# Binding the copper chaperone PCu(A)C with a minibinder

How can a small protein grip a surface where oily side chains lie among charged ones, and exposed strand edges need hydrogen-bond partners? That is the problem posed by this site on the copper chaperone PCu(A)C from a Gammaproteobacteria bacterium.

Target sequence: MKLLKYTVITLVFISDISLANLSLENSWVRAAPMNSTKMSAYGLLKNNTMSSFNLIRIEASGFKNTQIHQSQINKEIMSMKELKNFTIEANSEIELTPGGKHIMLQSPMKIFKIDDSVELLLFFESSYEEKVIRVNAPIKREAP

Starting binder, 78 residues: DDDDDDDDDEAIELSASLRGPGGQFVAKVKVFPNGDIEITLSFQADDDDDEEARKEFRKRMRRYQRAFARALSELEAQ

Backbone model:
């Protein structure tokens, strides 16, 4: 085994009070009929840092594609618009709700049932840092 | 002591640093009691004016970020 294959890794275990810097709290995915081509994920996105972060990518287990959408009403017609630039400001929160902003999960690759969970990976970028959060969002009929 | 931090608010933090071109790569992983994970990847340049090293780091971080998150998902699925 060659020395050049080894990377010096210093592991530090710290057991203390540590709040999440970025989080998606109370996450859930709304249950949908088996033939649905789309599902939606919701929750409270929080940024407890002093930096703004751009949400640059979302991955969801069992889905081919994900996007962030905003429900909107134009002349009394409900529609959805993809949000291509999504920023969460320092020390702020964004509610993801059925009637507002939400995570669109497209092209499910299996049947999702109540009591299943969807693993969500949210990829964030700031000027000097990149963060990923992983949450497991349960399938529910309504908000938990 | 009955109000201590054992009430599922504690996170385990792992930290690793790796020497790279023009600076130091630092990775931190927080694992929360509810199973949520936060990964932070940062770059500490040797020279704050070395914008080329910083741009190259950002490209690598996006690739590493995906690979790292995927690896964590695979470990938990087992």

Every structure here, and every gain, loss or tie, is computed rather than measured. Each round mutates the working design, meaning the best binder so far.

## Round 1: I37V, R54L

Problem: What do I37V and R54L do to predicted affinity?

Solution: They leave it about unchanged, so neither is kept. In the binder's third strand, Val37 preserves the backbone pairing and side-chain contact with target Arg134. In its helix, Leu54 rests against target Tyr128, as arginine does.

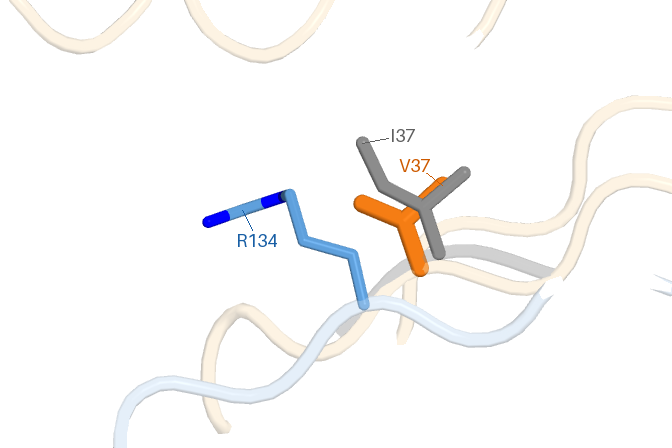
I37V beside target Arg134, with the old side chain gray, the new one orange and target residues blue. Each close-up shows one of several predicted models, with close polar atoms joined by dashes; the description keeps to bonds found in a majority of the models.

## Round 2: A16G, G35D, T40A

Problem: Do A16G, G35D and T40A hurt or help predicted binding?

Solution: They hurt greatly and are discarded. No reliable complex emerges. In the working design, binder Ala16 grazes target Thr10, Gly35 hydrogen-bonds through its backbone to target Arg134, and Thr40 hydrogen-bonds to target Lys131. Alanine lacks that hydroxyl, but any of these mutations could be responsible.

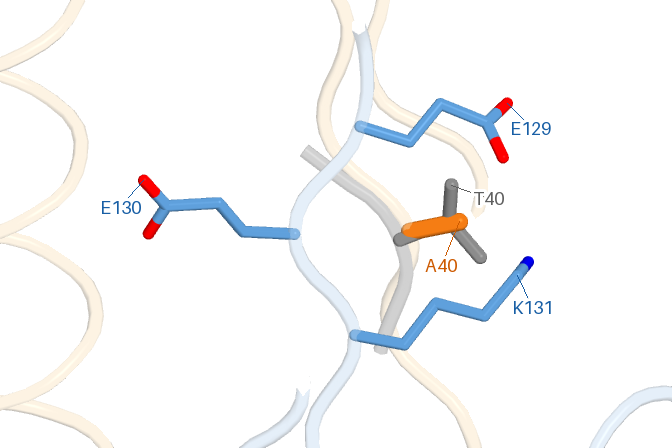
T40A laid onto the earlier pose, near target Glu129, Glu130 and Lys131.

## Round 3: S17W, G35E, T40Q

Problem: True or false? The S17W, G35E, T40Q variant and the working design are predicted to bind about equally.

Solution: False; the variant fares far worse and is dropped. Its placement is uncertain. Binder Ser17, which only brushes target Val8, becomes bulky, while Gly35 and Thr40 are again replaced. The third strand may need glycine's flexibility or threonine's compact, polar shape.

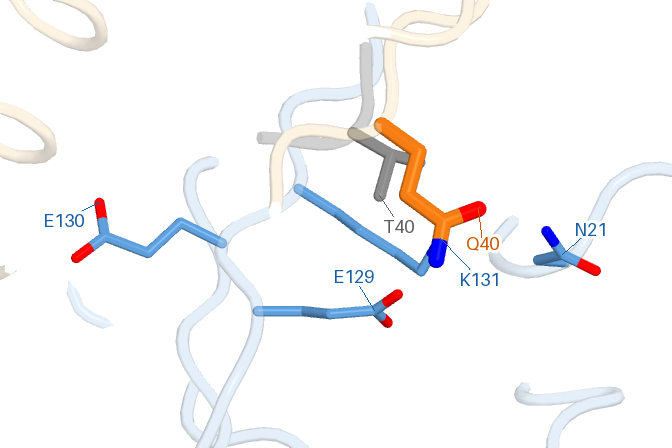
T40Q laid onto the earlier pose, near target Asn21, Glu129 and Lys131.

## Round 4: R58Q, E76M

Problem: Would R58Q and E76M hurt the binder's predicted grip?

Solution: No, it should hold steady, and the working design stays. In the binder's helix, Gln58 gives up a salt bridge to target Glu125 and hydrogen bonds to the Ser126 and Ser127 backbone. Met76 loses a salt bridge to target Arg134 but escapes the like charge of Glu119. These bridges seem dispensable.

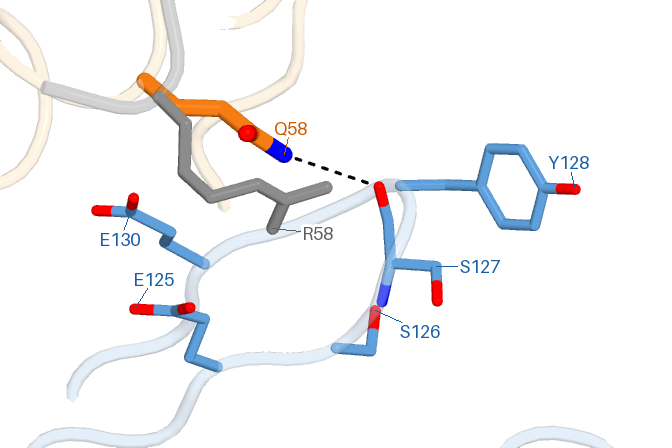
R58Q near target Glu125, Ser126 and Ser127.

## Round 5: D36G, T40V, Q65D

Problem: How does predicted affinity respond to D36G, T40V and Q65D?

Solution: It drops sharply, and the variant is rejected. No dependable pose is found. The mutations remove the side chain touching target Val135, strip the hydroxyl from binder position 40, and add a charge where Gln65 meets target Phe123 and Val132. Burying aspartate could be costly, though Thr40 is again a suspect.

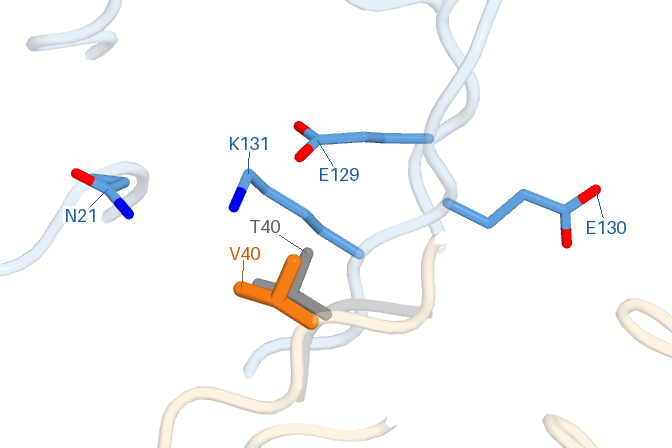
T40V laid onto the earlier pose, near target Asn21, Glu129 and Lys131.

## Round 6: A16L, Q24V, Q65I

Problem: Say whether A16L, Q24V and Q65I hurt or help modelled binding.

Solution: They help greatly, and all enter the working design. Binder Ile65 retains glutamine's contacts with target Phe123 and Val132 and adds Glu130 and Lys131. In the first two binder strands, Leu16 reaches target Val8 and Leu11, and Val24 reaches Ile9. Binder Ser17 also gains backbone pairing with target Ile9. Covering oily surface plausibly helps, though the credit is shared.

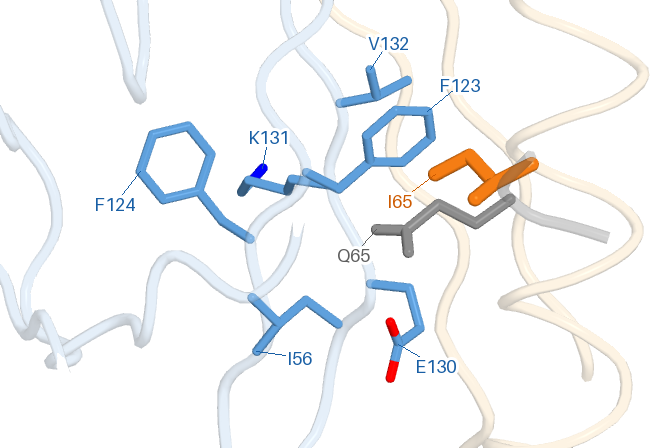
Q65I among target Phe123, Glu130, Lys131 and Val132.

## Round 7: F57A, E76M, A77N

Problem: Claim: F57A, E76M and A77N leave predicted binding about equal. True or false?

Solution: False; the variant is predicted to bind better, and all are kept. Near the end of the binder's helix, Met76 lies against target Arg134 without repelling Glu119, and Asn77 skims both. Position 57 makes no lasting contact either way. E76M brought no gain in round 4, so the contacts leave the cause open.

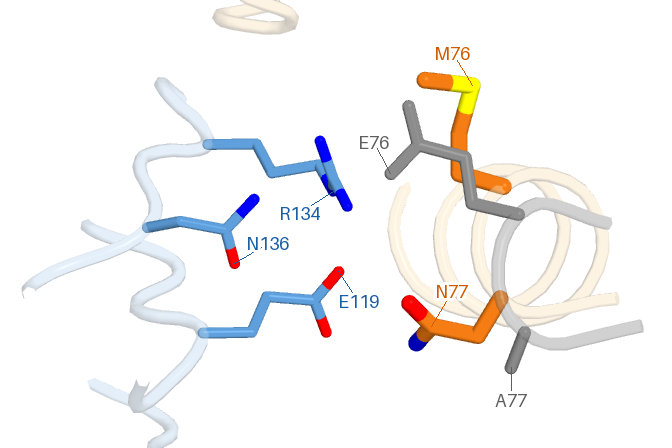
E76M and A77N near target Glu119, Arg134 and Asn136.

## Round 8: E38N, R60M, A69M

Problem: Would E38N, R60M and A69M weaken the modelled grip?

Solution: Yes, predicted binding weakens, so they are dropped. Binder Asn38, shorter than glutamate and neutral, loses the salt bridge to target Lys131 and the hydrogen bond to the Asn21 backbone. Met69 trades target Phe123 for Leu121 and Arg134, while Met60 removes a like charge near target Lys5. Either the polar losses or methionine's bulk at 69 could be responsible.

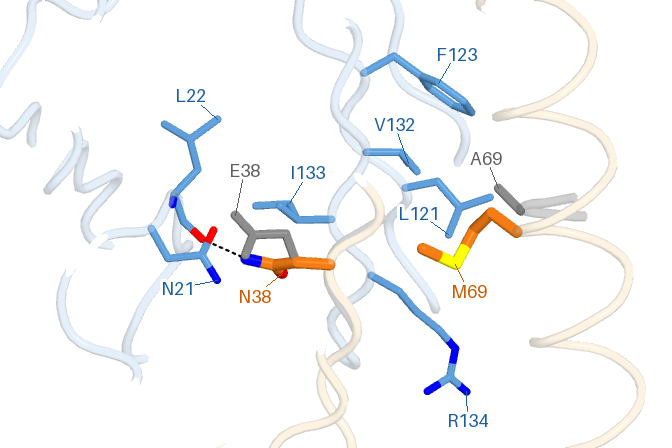
E38N and A69M with target Asn21, Leu22, Leu121, Phe123 and Arg134.

## Round 9: R19P, Q44V, E52K

Problem: What happens to computed affinity with R19P, Q44V and E52K?

Solution: It stays about level, and none is kept. Binder Pro19, which has no backbone NH, loses arginine's pairing with target Thr7 and contact with Ile9. Positions 44 and 52 remain clear of the target. This end of the first strand appears forgiving.

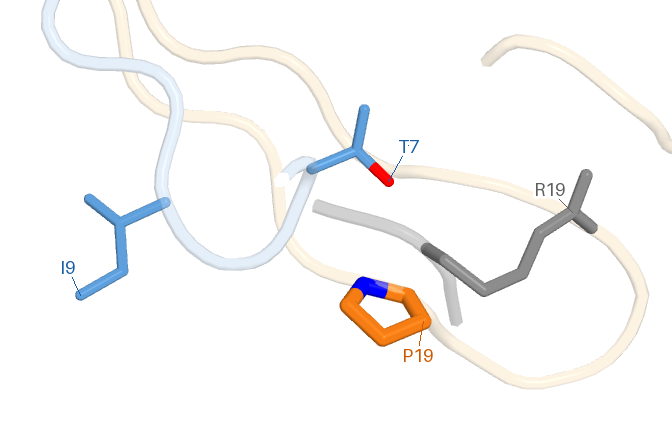
R19P near target Thr7 and Ile9.

## Round 10: D36K, L41I

Problem: Do D36K and L41I help or hurt computed binding?

Solution: They hurt and are discarded. Binder Lys36 only grazes target Val135, which aspartate rests against, and brings positive charge near Arg134, a possible penalty. Ile41 keeps its backbone pairing with target Glu130, although its different branching might also matter.

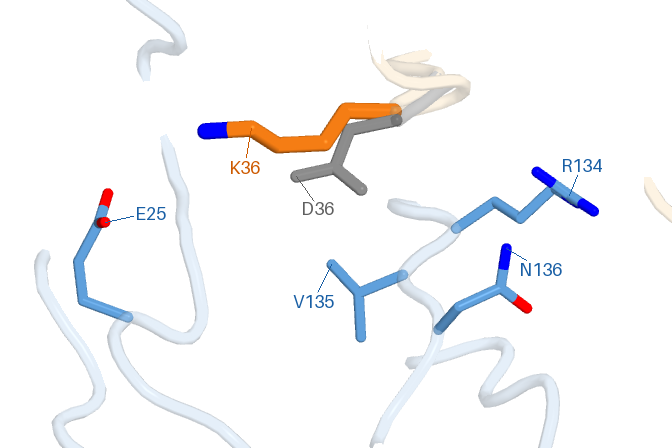
D36K near target Glu25, Arg134 and Val135.

## Round 11: L16A, D36N, I37V

Problem: True or false? The L16A, D36N, I37V variant is predicted to bind about as well as the working design.

Solution: True, so the working design stands. Binder Asn36 still touches target Val135, and Val37 still pairs with Arg134. Ala16 loses contact with target Leu11, suggesting that Leu16 is not the main source of round 6's gain.

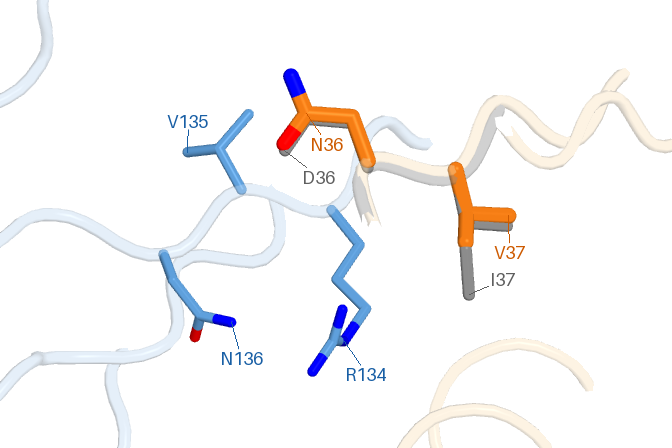
I37V and D36N beside target Arg134, Val135 and Asn136.

## Round 12: R60K, R70K

Problem: Would R60K and R70K loosen the predicted grip?

Solution: No, it should hold steady; neither is adopted. Both helix lysines lack lasting target contacts. The binder loses Arg70's salt bridge to target Glu59, but also like-charge encounters with target Lys5 and Arg57. These effects may be small or may cancel.

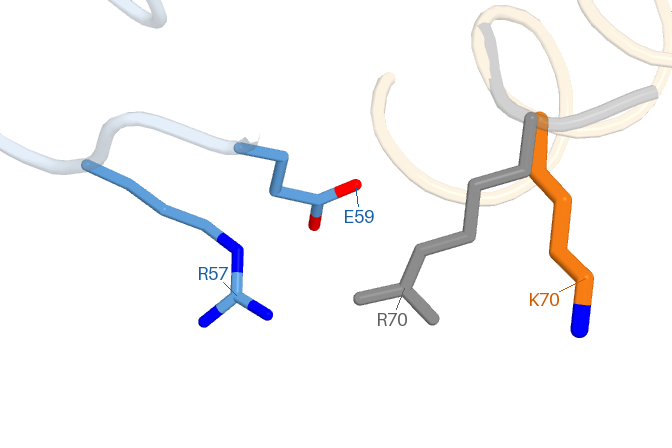
R70K near target Arg57 and Glu59.

## Round 13: S17V, E38Q, M76I

Problem: What do S17V, E38Q and M76I do to modelled affinity?

Solution: They lower it and are dropped. Binder Gln38 hydrogen-bonds to target Lys131 but loses the salt bridge and the hydrogen bonds to Asn21 and Leu22. Val17 loses serine's side-chain bond to target Thr10 and pairing with Ile9, while Ile76 still touches Arg134. Together with round 8, this hints that Glu38 matters.

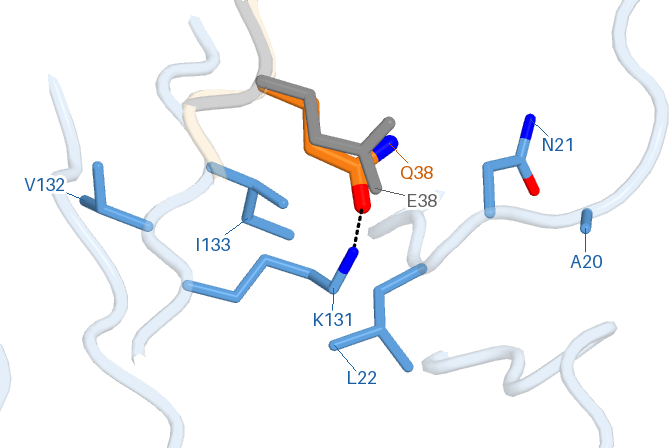
E38Q among target Asn21, Leu22, Lys131 and Ile133.

## Round 14: K30L, F32V, R70D

Problem: Say whether K30L, F32V and R70D hurt or help predicted binding.

Solution: Neither, and the working design stays. On the binder's second strand, Leu30 exchanges hydrogen bonds to target Ser18 and Leu19 for contact with Asn21, and Val32 no longer reaches Leu19 or Ala20. Asp70 loses the bridge to target Glu59, but binder Arg66 takes it up, perhaps compensating.

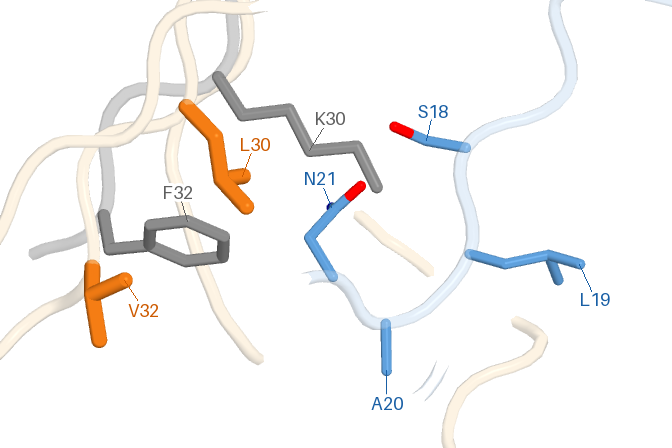
K30L and F32V near target Ser18, Leu19, Ala20 and Asn21.

## Round 15: I37Y, R58M

Problem: Claim: with I37Y and R58M, predicted binding stays about equal. True or false?

Solution: False; it improves, and both join the working design. Binder Met58 replaces arginine's salt bridges and hydrogen bonds with close contact along target Glu125 and Ser127 through Glu130. Its flexible, nonpolar chain may fit here better than arginine or glutamine. Tyr37 keeps the pairing with target Arg134, and neighboring Asp36 gains a salt bridge to it. Binder Glu38 loses its bridge to target Lys131, so that charge pair seems inessential.

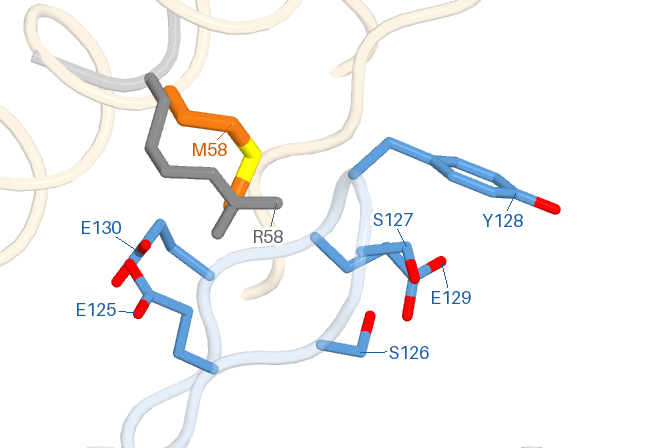
R58M beside target Glu125 through Glu130.

## Round 16: D4V, R54L, F68L

Problem: Would D4V, R54L and F68L hurt the computed grip?

Solution: Yes, predicted binding weakens greatly, and none is kept. Only binder Arg54 touches the target beforehand, brushing Ser127, and R54L was tolerated in round 1. Direct contacts explain little. Binder Met58 loses target Glu125 and Ser127, and Ile39 loses side-chain contact with Val132, so shrinking Phe68 might unsettle the helix.

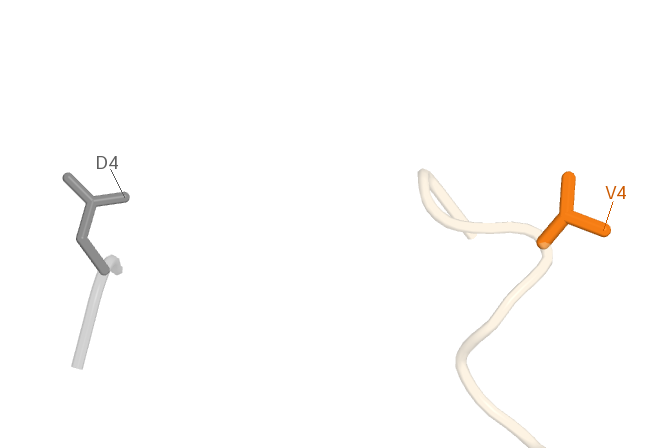
D4V, with the old binder laid onto the new pose and no target residue close enough to draw.

## Round 17: D36N, S42R

Problem: How do D36N and S42R affect predicted affinity?

Solution: They leave it about unchanged and are not adopted. Binder Asn36 still touches target Arg134 and Val135 but loses the salt bridge and a hydrogen bond to the Asn136 backbone. Arg42 gains a bridge to target Glu129, possibly an even trade.

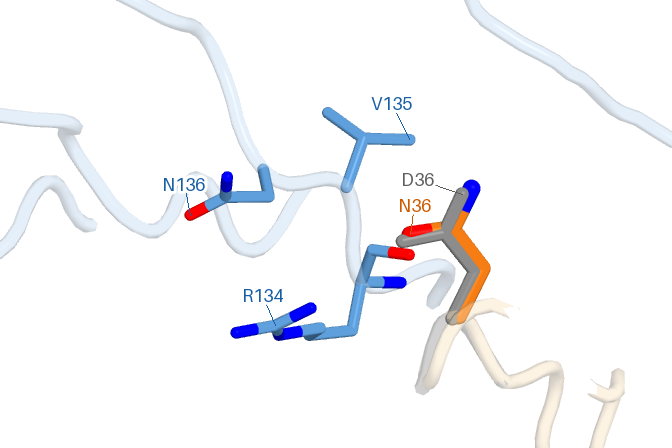
D36N beside target Arg134, Val135 and Asn136.

## Round 18: L18F, R19Y, Y37S

Problem: Do L18F, R19Y and Y37S hurt or help modelled binding?

Solution: Neither, so the working design stands. Binder Phe18 largely lets go of target Tyr6 and Val8, which Tyr19 takes over while losing arginine's pairing with Thr7. Ser37 keeps only the backbone pairing with target Arg134. Tyrosine's ring seems dispensable, pointing tentatively to Met58 for round 15's gain.

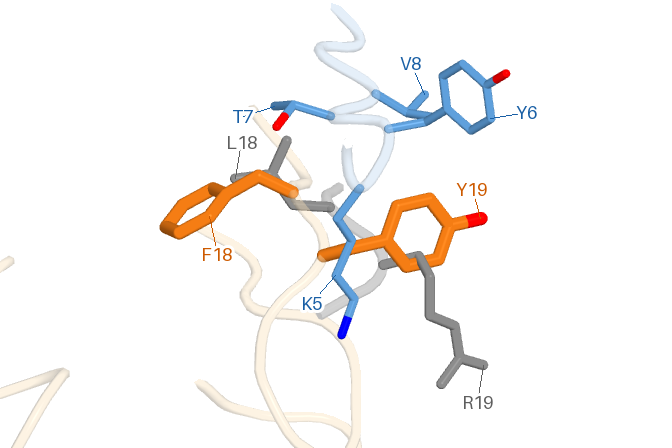
R19Y and L18F near target Lys5 through Val8, with the old binder laid onto the new pose.

## What the target wants

The best design comes from round 15 and carries A16L, Q24V, I37Y, F57A, R58M, Q65I, E76M and A77N. It is predicted to bind far better than the starting binder, with a confidently modelled interface.

Final binder: DDDDDDDDDEAIELSLSLRGPGGVFVAKVKVFPNGDYEITLSFQADDDDDEEARKEAMKRMRRYIRAFARALSELMNQ

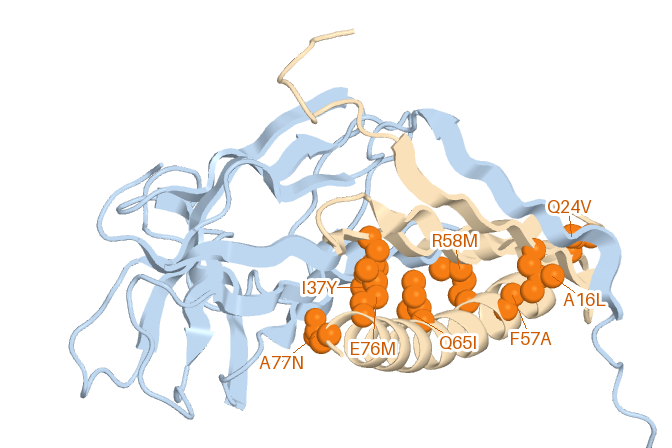
The whole final complex, with the target pale blue, the binder pale orange and side chains that differ from the start as orange spheres.

The predictions favor a binder that pairs with two target strands: its first strand along target Thr7 to Asp16, and its third along Tyr128 to Arg134. Where the backbone does the work, as at binder position 37, varied side chains fit.

They favor nonpolar side chains at binder position 65 against target Phe123 and Val132, at 58 along Glu125 to Glu130, and possibly at 24 against Ile9. Among polar binder residues, they favor Thr40 beside target Lys131, Glu38 hydrogen-bonded to Asn21 and Leu22, and aspartate or asparagine at 36. The helix's salt bridges appear largely expendable.

The predictions argue against replacing binder Gly35, Glu38 or Thr40, placing lysine at 36 or aspartate at 65, and perhaps shrinking Phe68. Because the mutations always come in groups, each of these preferences remains an inference.